User: What chemical problem does this site on a gammaproteobacterial glutaredoxin family protein pose for an antibody Fv?

Advisor: It mixes greasy side chains, exposed backbone and charges of both signs, so a binder must cover nonpolar surface without stranding polar groups. The structures and binding effects discussed here are computed, not measured.

User: The target is: MTRRVAKLYVTDDCSLCDIALDMLIRSKVMSGVVLTTVDVALDDDLFTTYGDLIPVLAYAGNTMNWPFTMTDIESFIAQSEKRS

The starting design is: VH: DVQLQESGPSLVKPSQTLSLTCSVTGDSDTSDYWSWIRKFPGNRLEYMGYVDYFRDIDYNPSLKSRISITRDTSKNQYYLDLNSVTTEDTATYYCANGWVEYWGQGTLVTVSA VL: DIVLTQSPATLSVTPGNSVSLSCRASQSIGRNLHWYQQKSHESPRLLIKYTSFSMSGIPSRFRGRGRGTRFRLSINSVETEDFGMYFCQQISNDNSTFGGGTKLEIK

The two are predicted to dock like this:
Amino acid sequence: MTRRVAKLYVTDDCSLCDIALDMLIRSKVMSGVVLTTVDVALDDDLFTTYGDLIPVLAYAGNTMNWPFTMTDIESFIAQSEKRS
Amino acid sequence: DVQLQESGPSLVKPSQTLSLTCSVTGDSDTSDYWSWIRKFPGNRLEYMGYVDYFRDIDYNPSLKSRISITRDTSKNQYYLDLNSVTTEDTATYYCANGWVEYWGQGTLVTVSA
Amino acid sequence: DIVLTQSPATLSVTPGNSVSLSCRASQSIGRNLHWYQQKSHESPRLLIKYTSFSMSGIPSRFRGRGRGTRFRLSINSVETEDFGMYFCQQISNDNSTFGGGTKLEIK
Repeated sequence: MTRRVAKLYVTDDCSLCDIALDMLIRSKVMSGVVLTTVDVALDDDLFTTYGDLIPVLAYAGNTMNWPFTMTDIESFIAQSEKRS
Repeated sequence: DVQLQESGPSLVKPSQTLSLTCSVTGDSDTSDYWSWIRKFPGNRLEYMGYVDYFRDIDYNPSLKSRISITRDTSKNQYYLDLNSVTTEDTATYYCANGWVEYWGQGTLVTVSA
Repeated sequence: DIVLTQSPATLSVTPGNSVSLSCRASQSIGRNLHWYQQKSHESPRLLIKYTSFSMSGIPSRFRGRGRGTRFRLSINSVETEDFGMYFCQQISNDNSTFGGGTKLEIK
């Protein structure tokens, strides 16, 4: 994945994942960031890494696990962009 | 609000290069993605590719050998070059901003001898 | 490539009735699906992103739902300004693709 692309690691039928996605869609700091969801149940390595942690936001080589707030999202994006 | 306008020739001969400009006005951010999409006769849409503010690019694999998308941030302009066109490249070409949230008006380009 | 199949190709409806448009993906795309409306002689307009998140200014009669490989766009009580083309787009991988469209027309 390239810069300005974020992934949200999720599974189907995950209410916390739906809450996280809605927060990200509504976040102004995510404007101009391409967000895609990734179903961890479809990949054994992802399931091992993230299956107990979902939803997990990944951006610019960094990850942030649930729970997180709107303020946490803003801080995470800002700090991750400083590293680039 | 952001306004996008495509410009360039409406008629291009086969084997030549199709060159289009997207001019952006309003509250634009140089950190955004800038995409090109085309609509063929028969209403089929094709995502052609993008350039972002770091000048990173990604092209549709079917076009990779003949497409170039570039930008000039000082002019707030974004460019599409499509080489070696054929009549099958006849389409309405759109530029887009904000991950295809805002589209230009489109410009019809006909490829004909 | 991920193929999106929209059905039906054409949907005729009397204004005031409700409709549901289908988009099926050739493999799971999670919720990574957008819906566009394109009226005659206009540019496409983004209606809904990530399956169900309505864009600002989109009437509440437009609702998206689905997951995985099956997605639907519902329009409750169709109005005359709703006629036109509707496209789905997947953004699950590097090679984004569009469906073939559904034409919504007056019956």

H: and L: mark the binder's heavy and light chains, target residues have no prefix, and numbering is sequential along each chain. For the opening round, evaluate L:F53→D: better binder, worse or equivalent?

Advisor: Worse, by prediction. This CDR-L2 ring rests against I25 and R26. Aspartate yields no reliable pose, plausibly because a small, charged group cannot cover isoleucine. The starting design remains the current lead.

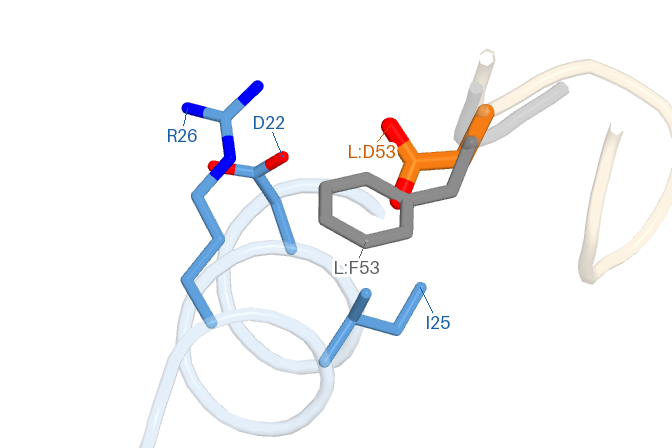
L:F53→D near target D22, I25 and R26, with the old side chain gray, the new one orange and target residues blue. Dashes in these pictures mark polar contacts in a single prediction; a bond that most other predictions lack is treated as absent in the text.

User: What does H:D56→W do to affinity?

Advisor: It raises predicted affinity, giving a new lead. Both residues lie against R3 from CDR-H2, but an indole may cover arginine more fully. Elsewhere, L:F53 trades R26 for L21 and D22, and L:R31 leaves L21, so the benefit need not be local.

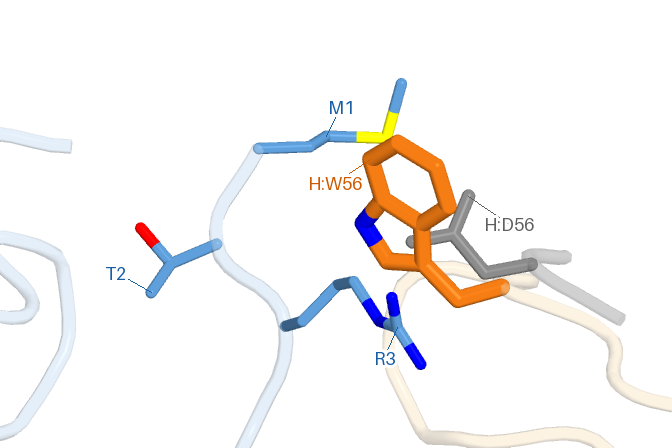
H:D56→W with target M1, T2 and R3.

User: What's the verdict on L:N93→E?

Advisor: Neutral, with modelled binding about unchanged. In CDR-L3, asparagine has no lasting contact, whereas glutamate touches V5 and forms a salt bridge with K7. However, L:N32 loses its hydrogen bonds to T37, which may offset the gains. The lead keeps asparagine.

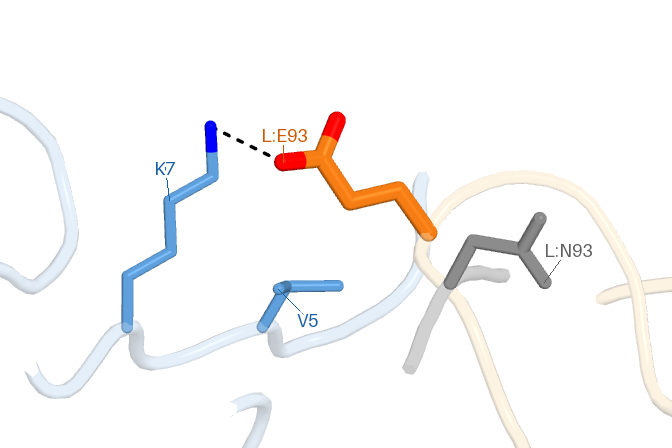
L:N93→E with target V5 and K7, the old binder overlaid on the new pose.

User: Would L:F53→S disrupt binding?

Advisor: Yes, severely in the predictions, so it is dropped. Phenylalanine now covers L21, D22 and I25 on a target helix, and serine gives no dependable pose. Since serine is uncharged, lost nonpolar bulk could explain both this result and aspartate's.

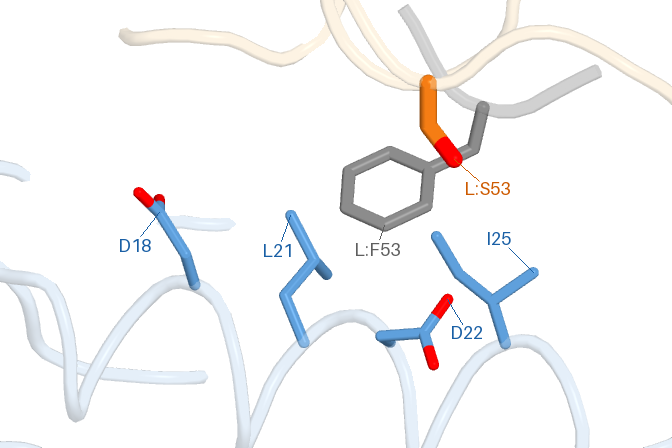
L:F53→S with target D18, L21, D22 and I25.

User: Is the interaction likely to be reinforced by H:Y50→Q?

Advisor: No, it is predicted to stay much as it is. This CDR-H2 tyrosine hydrogen-bonds to R3, while glutamine only grazes V34. That bond appears dispensable here, though the lead retains tyrosine.

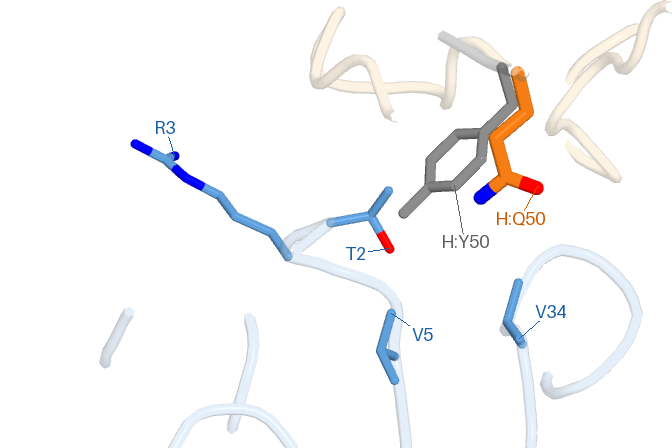
H:Y50→Q with target T2, R3, V5 and V34.

User: Evaluate L:Y50→R: better, worse or equivalent?

Advisor: A far worse binder, as computed, and not kept. This CDR-L2 tyrosine nestles against L21, I25 and L35 and hydrogen-bonds to the L35 backbone. Arginine produces no trustworthy pose, perhaps because its charge suits those greasy neighbours poorly.

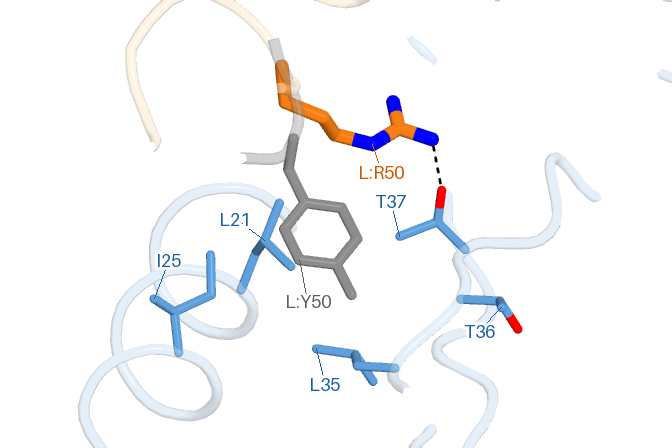
L:Y50→R with target L21, I25, L35, T36 and T37.

User: What does L:Y50→L do to affinity?

Advisor: It lowers expected affinity, so tyrosine stays. Leucine still touches L35 but loses L21, I25 and the hydrogen bond, and L:I91 loses its backbone bond to T36. Greasiness alone seems insufficient: the position apparently wants a broad ring with a polar tip.

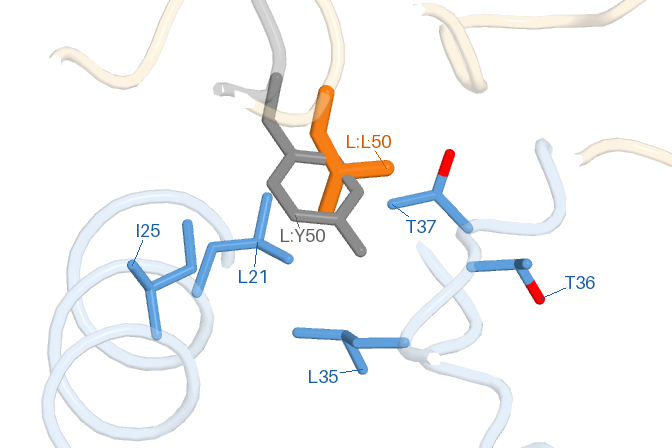
L:Y50→L with target L21, I25, L35, T36 and T37.

User: What's the verdict on H:D58→V?

Advisor: Very favourable: predicted binding improves greatly, making this the current lead. The CDR-H2 aspartate has no persistent contact, and valine merely brushes R3, which explains little. The effect may be indirect, since H:Y33 gains contact with V33, H:Y50 reaches V34, and H:D52 hydrogen-bonds to the R4 backbone.

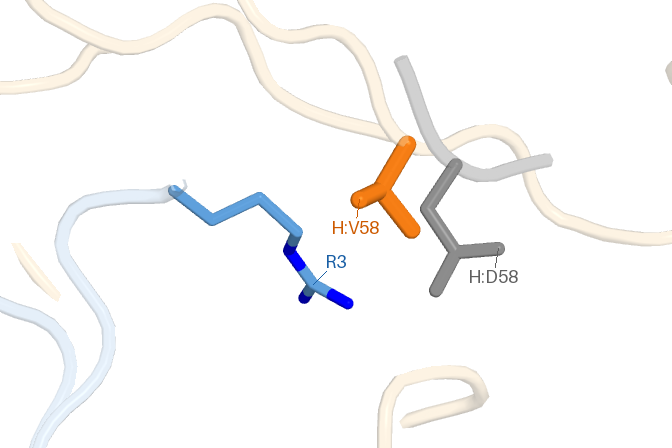
H:D58→V with target R3.

User: Would L:N32→T disrupt binding?

Advisor: Yes, the modelled loss is large, and asparagine stays. From CDR-L1, it lies against T36 and T37 on a target strand, hydrogen-bonding to both backbone and side chain of T37. Threonine keeps the T36 contact and the backbone bond, but seems too short for the rest. Heavy-chain bonds to R3 and R4 also disappear.

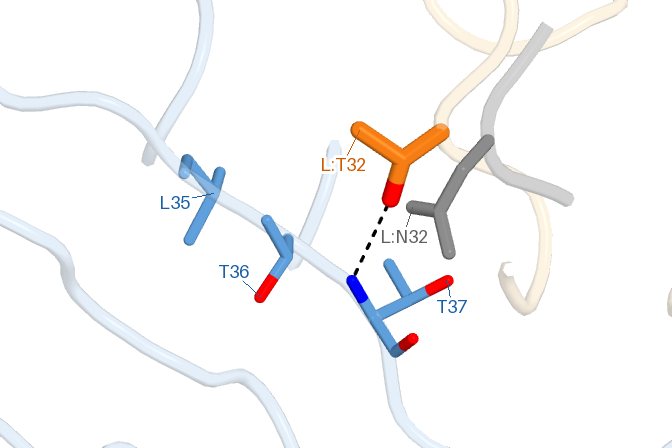
L:N32→T with target L35, T36 and T37.

User: Is H:S31→D likely to reinforce the interaction?

Advisor: No, the prediction leaves it essentially as is, and the lead stands. Either residue at this CDR-H1 position bonds to R4 through its own backbone, which may be why the side chain matters little. H:F54 gains contact with T2, without evident benefit.

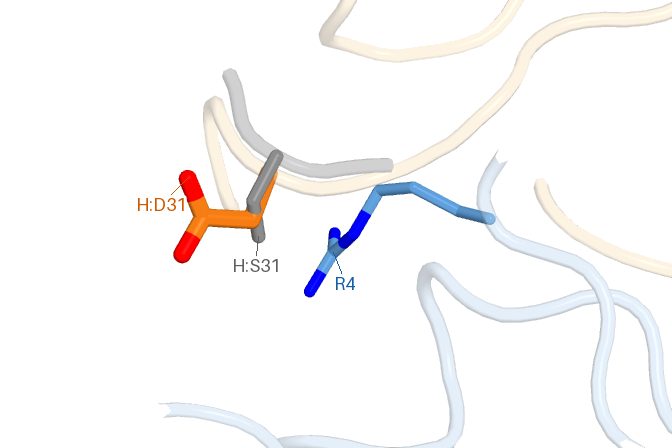
H:S31→D with target R4.

User: Evaluate H:D52→E: better, worse or equivalent?

Advisor: Predicted to be worse, so it is set aside. In CDR-H2, aspartate sits against R4 and hydrogen-bonds to its backbone, whereas glutamate only skims T2, R3 and R4. The charge is identical, so the extra methylene probably misplaces the carboxylate.

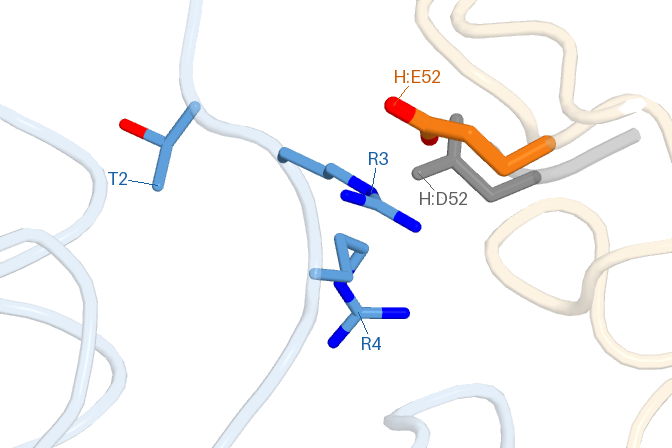
H:D52→E with target T2, R3 and R4.

User: What does L:N32→Q do to affinity?

Advisor: It lowers computed affinity sharply and is not adopted. Glutamine keeps the amide, yet no convincing pose replaces asparagine's fit against T36 and T37. Taken with threonine, this suggests that the amide must sit at just the distance asparagine provides.

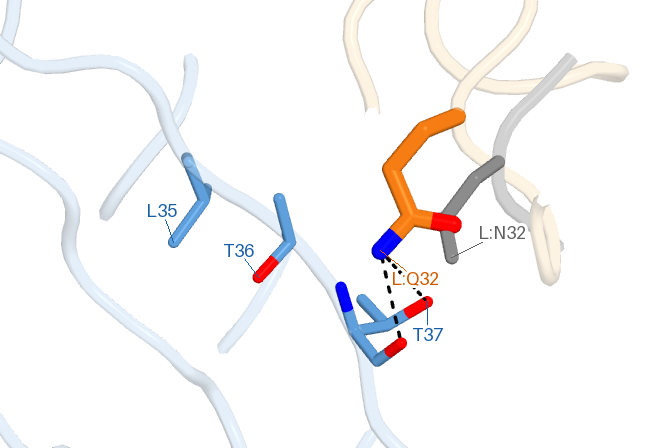
L:N32→Q with target L35, T36 and T37.

User: What's the verdict on H:F54→L?

Advisor: Unfavourable, with weaker predicted binding, so phenylalanine remains. This CDR-H2 ring spans M1, R4 and E81, while leucine reaches only M1. H:W56 gains a bond to the M1 backbone, but H:D52 loses its bond to R4. A flat ring likely suits arginine better.

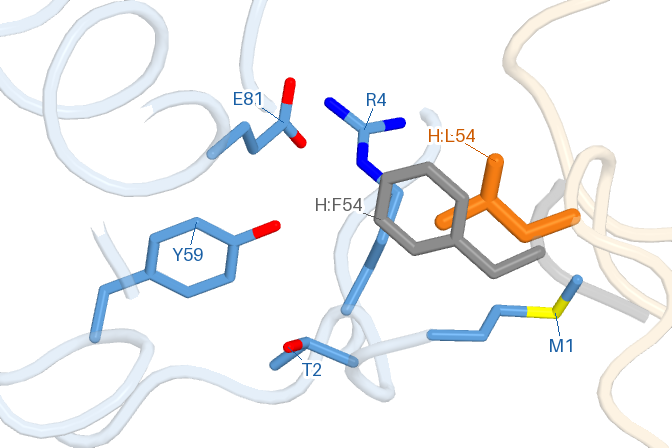
H:F54→L with target M1, T2, R4, Y59 and E81.

User: Would L:S52→K disrupt binding?

Advisor: No, it enhances modelled binding and becomes the current lead. Serine makes no sustained contact from CDR-L2, but lysine has the length and charge to form a salt bridge with D18. New hydrogen bonds from H:D29 to target S31 and from L:R31 to the T11 backbone may contribute too.

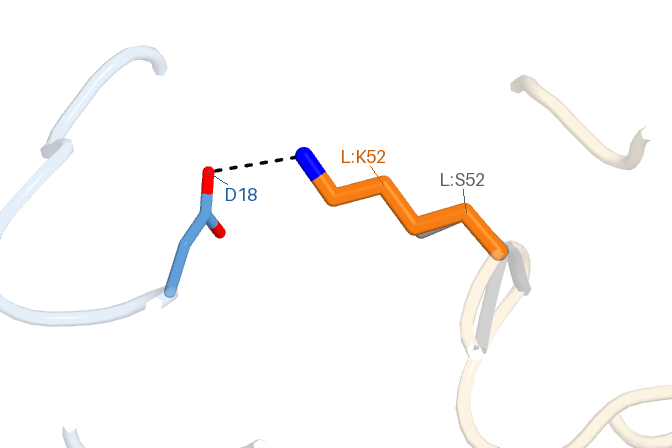
L:S52→K with target D18.

User: Is the interaction likely to be reinforced by L:G30→S?

Advisor: Yes, it is predicted to be reinforced, and the lead takes this change. Glycine has no regular contact from CDR-L1, whereas serine touches and hydrogen-bonds to T37, a natural partner for a small hydroxyl group. The L:R31 backbone also bonds to T37, L:K52 settles against D18, and H:F54 against M1.

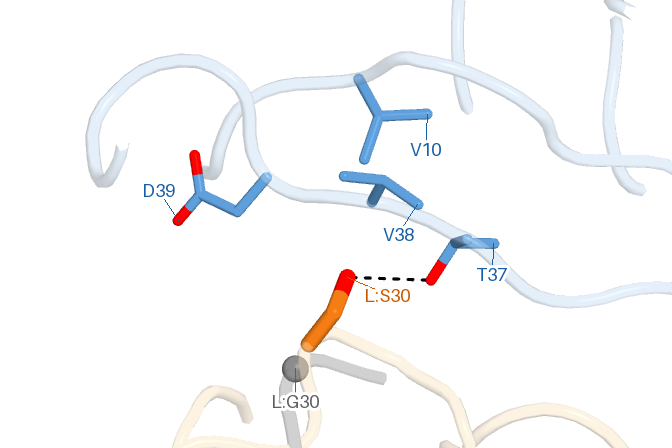
L:G30→S with target V10, T37, V38 and D39.

User: Evaluate L:F53→M: better, worse or equivalent?

Advisor: Worse in the predictions, so the lead is unchanged. Phenylalanine covers D18, L21, D22 and I25. Methionine keeps all but D22, and L:K52 no longer lies against D18. Alongside aspartate and serine, this suggests that even a flexible, greasy chain cannot match the ring's broad face.

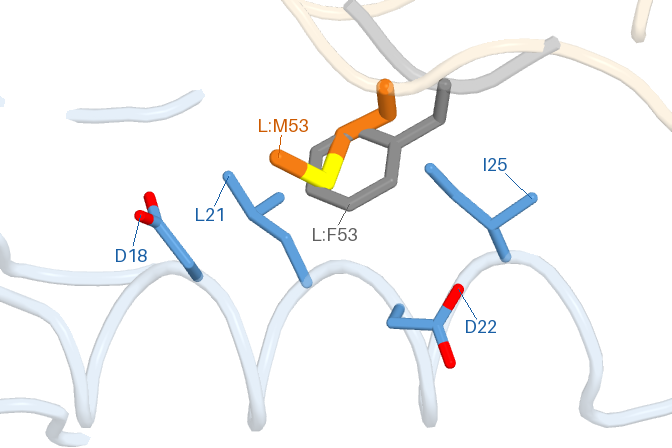
L:F53→M with target D18, L21, D22 and I25.

User: Which design comes out best overall?

Advisor: The one carrying H:D56→W, H:D58→V, L:S52→K and L:G30→S. It is predicted to bind far better than the start, with a confidently modelled interface.

Its sequence is: VH: DVQLQESGPSLVKPSQTLSLTCSVTGDSDTSDYWSWIRKFPGNRLEYMGYVDYFRWIVYNPSLKSRISITRDTSKNQYYLDLNSVTTEDTATYYCANGWVEYWGQGTLVTVSA VL: DIVLTQSPATLSVTPGNSVSLSCRASQSISRNLHWYQQKSHESPRLLIKYTKFSMSGIPSRFRGRGRGTRFRLSINSVETEDFGMYFCQQISNDNSTFGGGTKLEIK

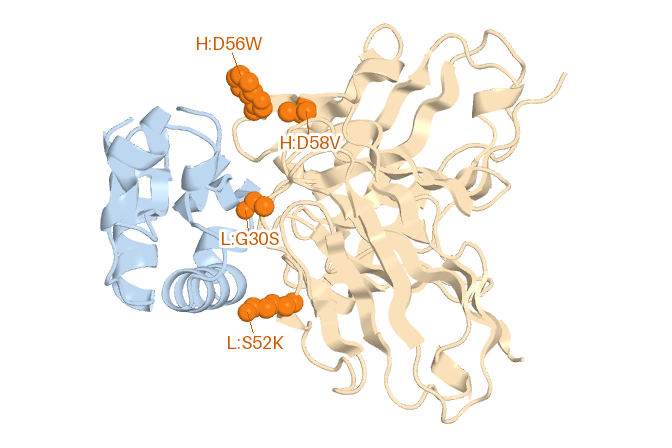
The whole final complex, with the target pale blue, the binder pale orange and side chains that differ from the start as orange spheres.

User: What does this target want from a binder?

Advisor: The predictions favor aromatic cover over L21, I25 and L35, supplied by L:F53 and L:Y50, with the tyrosine also bonding to exposed backbone. Along T36 and T37, they favor compact hydrogen-bonding groups: asparagine at L:32 and serine at L:30. Positive charge suits the acidic patch, where L:K52 and L:R31 pair with D18, and L:R67 with D12 and D13.

At the target's N-terminus, they favor the rings of H:F54 and H:W56 against R4 and R3, with valine nearby at H:58. Aspartate is preferred to glutamate at H:52, although its bond to R4 does not persist in the final model. H:Y33 and H:W99 cover the stretch from M30 to V34, but no round tests them.

The predictions argue against replacing the rings at L:50, L:53 and H:54, or altering the reach of L:N32. They also caution against trusting a new salt bridge, like that to K7, when established hydrogen bonds vanish with it.